Biochemist: The target is an RNase H type-1 domain-containing protein from Quercus, possibly just one domain of it: MEDVGLMVTTAWGIWTNRNEVRHGKSRKPASVLVGWTKELLENFVMANHSTRPFKDPVEAIWQPPKPSWYKANTNGAVYTQQKETGIGVVIRDHHGEVVAALSKRIKAPLGAVEVEAKAMEEGVRFAWEMGIRDCLFESDSLTVVNAMQRRIEPPSSIINVINGSLSQLYRFREVNFSHVGRSGNKAAHTLAQFAKSVPDQHAWVEEILDCIEGLVAQDVM

The starting binder is a nanobody, numbered sequentially along its chain: QVQLQESGGGLVQAGGSLRLSCAASERLDDFAAMGWFRQGPGKEREFAAAIAGYSGILYYADSVKGRFTISRDNDKNTVYLQMNSLKPDDTAVYYCAAGDSAYFGRRYDPSEVDYWGQGTQVTVSS

Backbone model:
């Protein structure tokens, strides 16, 4: 099963690379294509794990990523009265220090699972923009995490957002996904709520944010 | 083989305005960011402004914030720098820059730039 999945994924990657070269894009080295394809297969195998969501309650606290990796926590918020939504992303290194954060207002009334999927999409794109290539993406939405891990078929309302996010993963060297309880995702939630106060979006790069400073400090205690 | 071509430089009086353009040979969203650095006489190349490829988030050096505006036209693969209220200290060679690495994730550091244009001279007379 795994060998067949790798073969299919590798063939698709090779086809895509030749097609891009034929249309004037640069050719990727074969070692890069194999490495990229192997990582996609590993993510696929992880995503085909049990369809029953289960998480150990002990993982309710935030934990830093392993050395040389970053962890991107994502969360969405619904603003019922404004008929709008917001998303928050906080990216931290293995010391738990914030390297980048995003708070973005969405002028559309997304539902709860839709905004969490959108927050994951924004997290993936934002991490790549920030130059992060080894990243653990973390959400308190088990549905979104299971969908990104390919453990479930995404609900129809988020399938396009999930597939769009998955299509961006080839740009990273290493990617993984994890679920955390709400208490371990407070910094991202606070940024999702903060988006109500911005006209469109706000990003912070290598600076401390007043609204989450205490939460970030608590996460590393 | 990425090519970045600047235009729009020149001589202008203090208080005046110029608009720089940078045409890219590839789509703008193929880069994590595009932007502008500048190098004044006897100085090191320094960051001026940038725009993120996907999010469109704008970044400005403190020295130009409020006076310079960066924008883009994805259909023309072109990034613009509108420079208003120009000062003699703005005199420099302005370089278009693009990156597909940690350009914005750490620092606005010239060493993080993957592609440079040839530069266009801007001279602000008093």
């Amino acid at each position: 099963m795994e060998d067949v999945g790798l073969m299919v994924t590798t063939a698709w990657g090779i086809w895509t690379n030749r097609n891009e070269v034929r249309h004037g894009k640069s050719r990727k080295p074969a070692s890069v294509l194999v490495g990229w394809t192997k990582e996609l297969l590993e993510n696929f195998v992880m995503a085909n794990h049990s369809t029953r969501p289960f998480k150990d309650p002990v993982e309710a606290i935030w934990q830093p990523p392993k050395p040389s990796w970053y962890k991107a926590n994502t969360n969405g918020a619904v603003y019922t009265q404004q008929k709008e939504t917001g998303i928050g992303v906080v990216i931290r290194d293995h010391h738990g220090e914030v390297v980048a954060a995003l708070s973005k207002r969405i002028k559309a009334p997304l539902g709860a699972v839709e905004v969490e999927a959108k927050a994951m999409e924004e997290g993936v794109r934002f991490a790549w923009e920030m130059g992060i290539r080894d990243c653990l993406f973390e959400s308190d939405s088990l549905t979104v995490v299971n969908a990104m891990q390919r453990r479930i078929e995404p609900p129809s309302s988020i399938i396009n957002v999930i597939n769009g996010s998955l299509s961006q993963l080839y740009r990273f060297r290493e990617v993984n996904f994890s679920h955390v309880g709400r208490s371990g995702n407070k910094a991202a939630h606070t940024l999702a709520q903060f988006a109500k106060s911005v006209p469109d979006q706000h990003a912070w790069v290598e600076e401390i944010l007043d609204c989450i400073e205490g939460l970030v400090a608590q996460d590393v205690m | 083989q990425v090519q970045l071509q600047e235009s729009g430089g020149g001589l202008v009086q203090a208080g005046g305005s110029l608009r720089l353009s940078c045409a890219a040979s590839e789509r703008l969203d193929d880069f994590a960011a595009m932007g502008w650095f500048r190098q004044g006489p006897g100085k090191e190349r320094e960051f001026a402004a940038a725009i993120a490829g996907y999010s469109g988030i704008l970044y400005y050096a403190d020295s130009v914030k409020g006076r310079f505006t960066i924008s883009r036209d994805n259909d023309k693969n072109t990034v613009y720098l509108q420079m208003n209220s120009l000062k003699p200290d703005d005199t420099a060679v302005y370089y278009c820059a693009a990156g597909d690495s940690a350009y914005f994730g750490r620092r606005y550091d010239p060493s993080e730039v993957d592609y440079w244009g040839q530069g266009t001279q801007v001279t602000v007379s008093s």

Where do they meet?

Structural biologist: All the structures and outcomes here are computed, and none has been tested experimentally. The site spans the target's helical stretch from R125 to M130, loop residues G131 and R133, and a strand including Q201 and A203.

In the binder's CDR2, Y54 rests on R125, Y54 and S55 hydrogen-bond to E129, S55 also bonds to Q201, and I57 lies against F126, Q201 and A203. In CDR1, A32 sits on W128 and E129, and D30 pairs with K25. In CDR3, D100 and A102 meet R133 and G131, respectively.

Biochemist: What is the expected binding outcome of A52L+Y54H in the binder?

Structural biologist: Probably unchanged binding. L52 rests against the target's E129, which alanine only grazes. H54 keeps tyrosine's contacts with R125 and E129 and adds a hydrogen bond to E122. Another flat ring seems acceptable here, but the starting design remains the current lead.

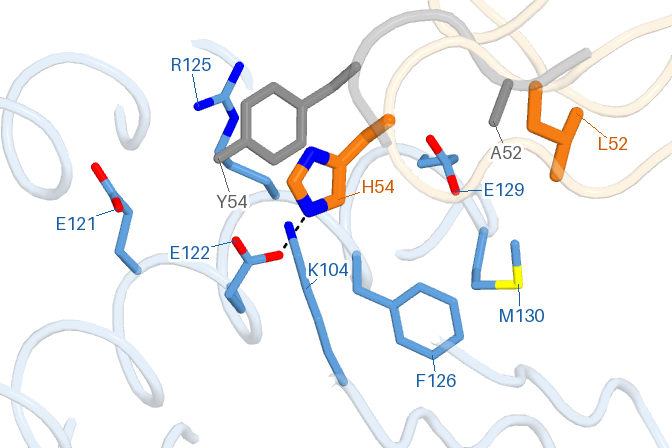
A52L+Y54H near the target's E122, R125 and E129, with old side chains gray, new ones orange and target residues blue. Here and below, any dashes link polar atoms that lie close in one sampled model; a bond that most other predictions lack is treated as absent in the text.

Biochemist: True or false: Y54D+Y59R is predicted to bind less tightly than the current lead.

Structural biologist: True, far less tightly, with no reliable placement on the target. Aspartate removes the ring lying on R125 and may be repelled by E129. The binder's Y59 only brushes M130, A203 and V205, but its replacement could also contribute.

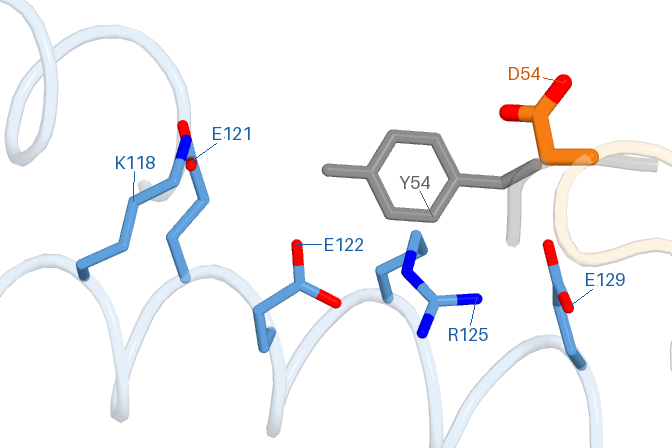
Y54D with the target's E122, R125 and E129.

Biochemist: Is Y54R+S55R predicted to be better, worse or the same?

Structural biologist: Much worse, and its position is uncertain. Positive charges might seem to suit the target's E129, but R54 would also neighbor R125, and a long R55 may not fit where serine bonds to E129 and Q201.

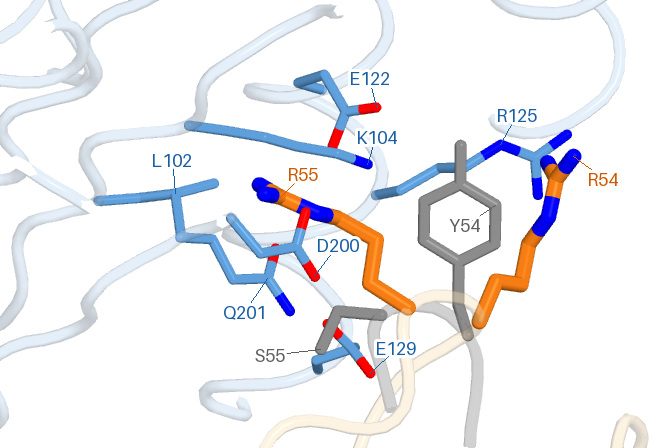
Y54R+S55R laid onto the earlier pose, near the target's R125, E129 and Q201.

Biochemist: In predicted binding, is I57F+G105A an improvement or a regression?

Structural biologist: An improvement, and it becomes the current lead. The binder shifts, and F57 lies along the target's A203, W204 and V205, a largely nonpolar surface that should suit a phenyl ring. S55 now packs against F126, previously I57's partner. Y54 gains a backbone hydrogen bond to Q201, and the binder's R106 settles against M130. Position 105 has no lasting contact before or after, though alanine might help by stiffening CDR3.

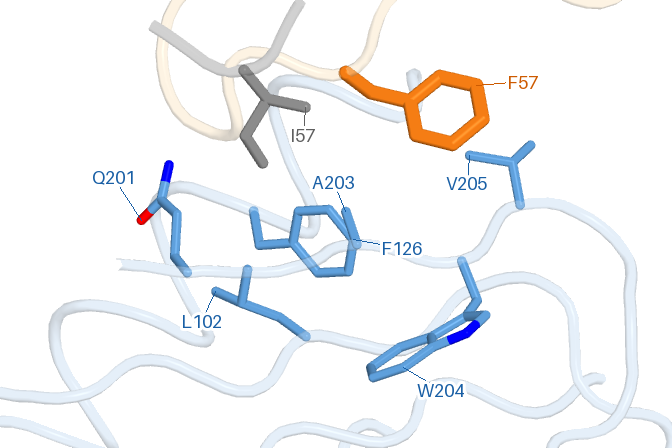
I57F among the target's F126, A203, W204 and V205.

Biochemist: Is the modelled binding improved by Y54S+S55T?

Structural biologist: It appears not; it worsens greatly, and no dependable arrangement emerges. S54 has no ring to cover the target's R125. T55 keeps a hydroxyl, but its extra methyl may crowd the space between F126, E129 and Q201.

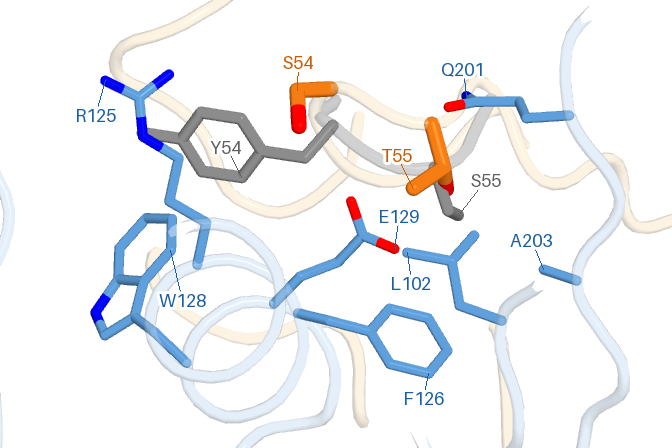
Y54S+S55T laid onto the earlier pose, beside the target's R125, F126, E129 and Q201.

Biochemist: What outcome is expected from F31V+S55N?

Structural biologist: Probably greatly diminished binding, with no convincing complex. The binder's F31 only skims W128, although it could support CDR1's shape. Asparagine at 55 can hydrogen-bond, but its longer reach may not reproduce serine's bonds to E129 and Q201.

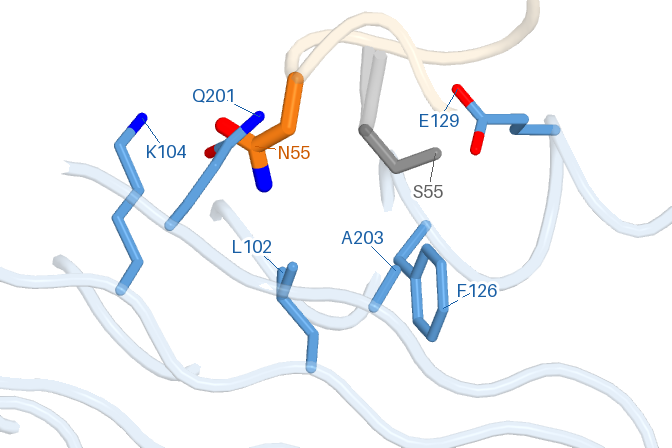
S55N laid onto the earlier pose, with the target's F126, E129 and Q201.

Biochemist: True or false: F57M+S101G is predicted to bind less tightly than the current lead.

Structural biologist: True. M57 holds the target's A203 but gives up W204 and V205, suggesting that a flexible chain covers this strand less well than a ring. G101 retains only a light touch on R133, where serine also brushes E129 and G131. The binder's R106 also loses its packing against M130 and a salt bridge with E206.

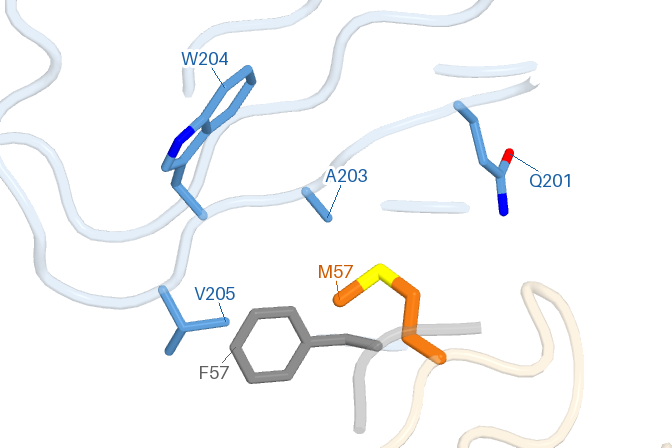
F57M against the target's A203, W204 and V205.

Biochemist: Does G53L+Y103D come out better, worse or the same in the predictions?

Structural biologist: Better, so both mutations carry forward. The contacts don't explain why. L53 grazes the target's E129 just as glycine does, D103 only brushes M130 and G131 where tyrosine rests on G131, and R106 stops packing against M130.

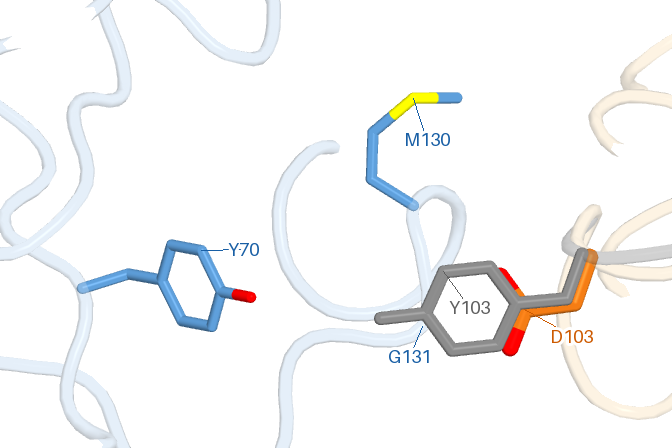
Y103D near the target's M130 and G131.

Biochemist: Is A52R+S101Y a predicted improvement or a regression?

Structural biologist: A large regression, with no trustworthy placement. The binder's A52 sits against E129, and S101 skirts W128, E129, G131 and R133. Both replacements add bulk, so crowding is plausible. Leucine appears tolerated at 52 in the starting design, however, so arginine's length or charge, or the tyrosine, may be the issue.

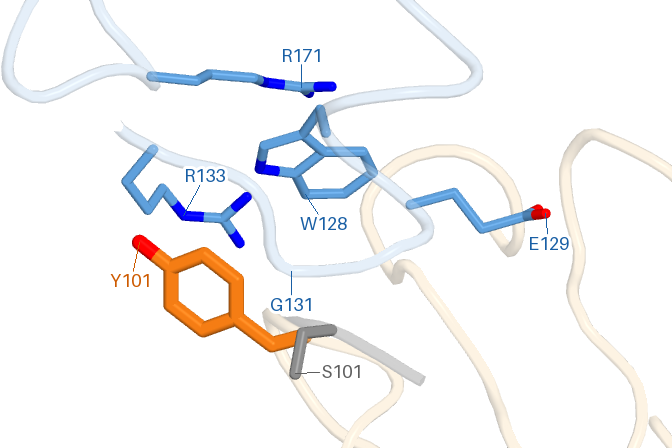
S101Y laid onto the earlier pose, by the target's W128, E129, G131 and R133.

Biochemist: Is the computed binding improved by S55I+D103G?

Structural biologist: It appears not; it falls sharply, and the binder's location is unresolved. Isoleucine might suit the target's F126, but it lacks the hydroxyl that bonds to E129. D103 has only faint contacts to lose, though glycine could loosen CDR3.

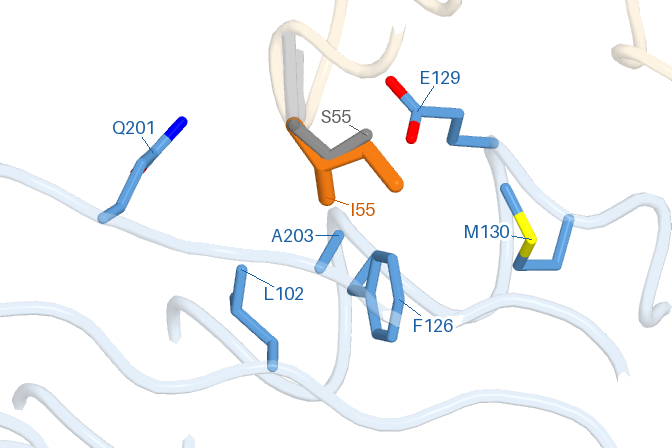
S55I laid onto the earlier pose, near the target's F126, E129 and Q201.

Biochemist: What is the expected outcome of S55N+G56D?

Structural biologist: Probably much weaker binding. The binder adopts a different pose, where N55 merely brushes the target's M130 and V205, without serine's bonds to E129 and Q201. D56 has no steady partner, whereas glycine grazes Q201. Losing glycine may also strain the loop.

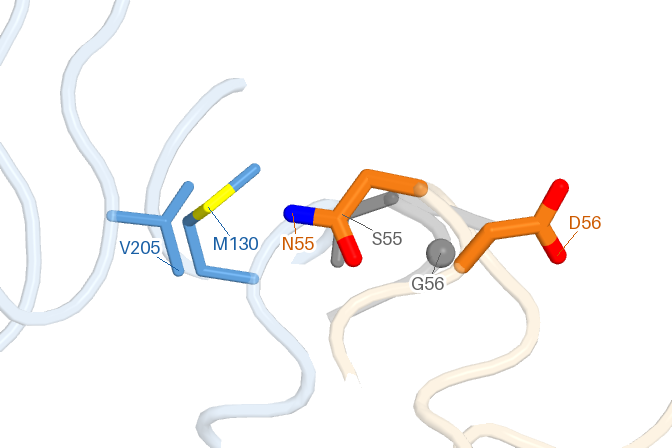
S55N+G56D, with the old binder laid onto the new pose, near the target's M130 and V205.

Biochemist: True or false: F57T+R106I is predicted to bind less tightly than the current lead.

Structural biologist: True, by a wide margin, and its orientation is uncertain. Threonine is probably too small to span the target's A203, W204 and V205. Isoleucine can replace neither R106's salt bridge with E206 nor its hydrogen bond to the M130 backbone.

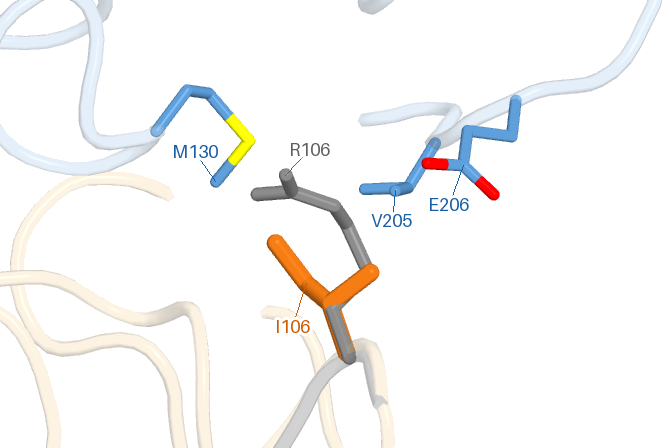
R106I laid onto the earlier pose, with the target's M130, V205 and E206.

Biochemist: Is L53Q+S55T modelled as better, worse or the same?

Structural biologist: Far worse, with no credible docking position. L53 has little contact with the target's E129, which makes threonine at 55 the likelier cause. Still, every replacement of S55 so far comes with a second mutation, so this is an inference.

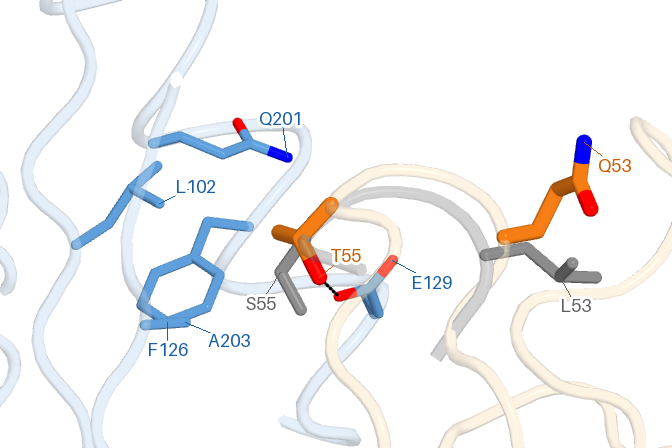
L53Q+S55T around the target's F126, E129 and Q201.

Biochemist: For predicted binding, is R27K+L28T an improvement or a regression?

Structural biologist: An improvement, making it the current lead. Neither CDR1 position holds a steady contact before or after, so the effect looks indirect, perhaps through loop shape. The binder's D30 gains a salt bridge with the target's R171, and Y54 picks up W128 while letting go of E122 and F126.

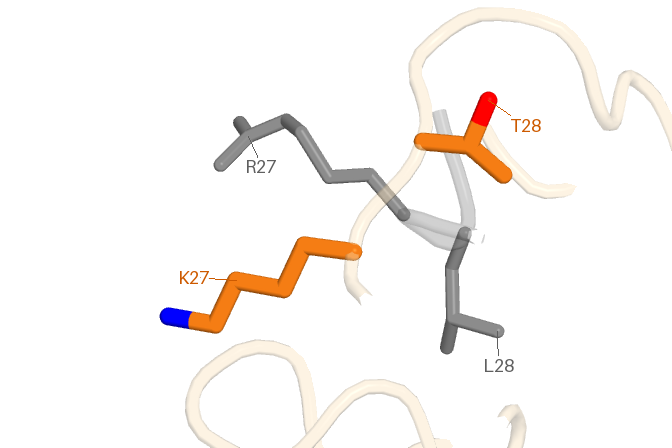
R27K+L28T, with no target residue close enough to be drawn.

Biochemist: Is the predicted binding improved by F57Y+R106V?

Structural biologist: It appears not; it worsens greatly. Y57 still covers the target's A203, W204 and V205, but V106 only grazes V205 and E206, and the salt bridge is gone. The binder's D100 also loses its backbone hydrogen bonds to W128 and R133, although Y54 gains packing against E129. That points toward the loss of arginine, without clearing tyrosine's added hydroxyl.

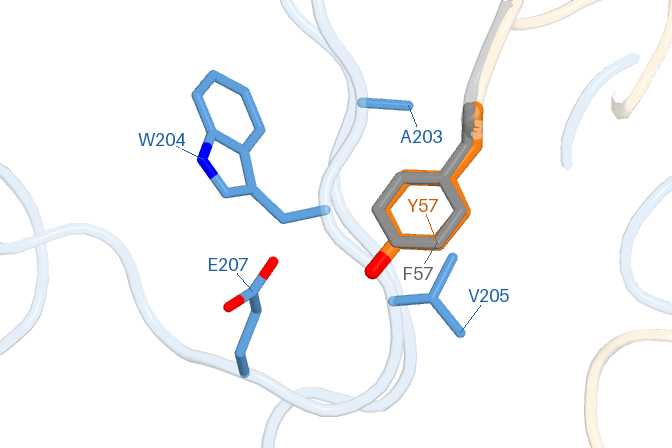
F57Y, with the old binder laid onto the new pose, beside the target's A203, W204 and V205.

Biochemist: Which design is best overall?

Structural biologist: The one carrying R27K+L28T+G53L+I57F+Y103D+G105A. It is predicted to bind far better than the starting design, with a confidently modelled interface.

Its sequence is: QVQLQESGGGLVQAGGSLRLSCAASEKTDDFAAMGWFRQGPGKEREFAAAIALYSGFLYYADSVKGRFTISRDNDKNTVYLQMNSLKPDDTAVYYCAAGDSADFARRYDPSEVDYWGQGTQVTVSS

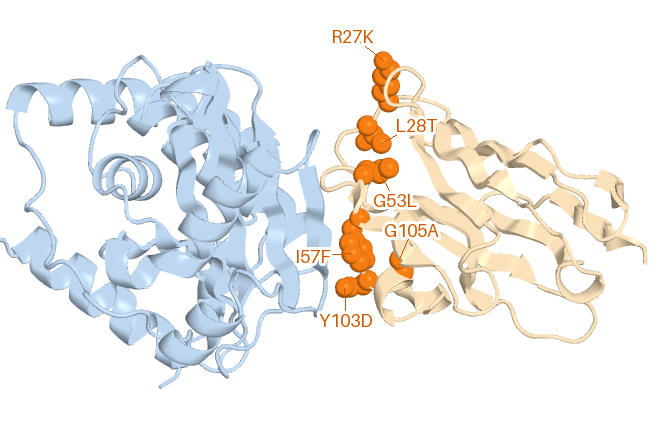
The final complex, with the target pale blue, the binder pale orange and the side chains that differ from the start as orange spheres.

Biochemist: So what does this target want from a binder?

Structural biologist: The predictions favor close complementarity around the target's E129. The binder's A32 and A52 rest against it, while L53, Y54, S55 and A102 make hydrogen bonds involving backbone atoms. Serine is preferred at 55, probably because it is small enough to sit against F126 while bonding to E129 and Q201. Position 54 suits a flat ring over R125 and W128: tyrosine, or possibly histidine. Position 57 suits phenylalanine along A203, W204 and V205.

Around that core, the predictions favor arginine at binder position 106 for E206, aspartate at 30 for R171, and D100's backbone bonds to W128 and R133. Loop residues with little direct contact also seem to matter.

They argue against enlarging S55, putting D, R or S at 54, losing the ring at 57, replacing R106 with a nonpolar residue, or combining arginine at 52 with tyrosine at 101. Because the mutations come in pairs, each single-position preference remains an inference.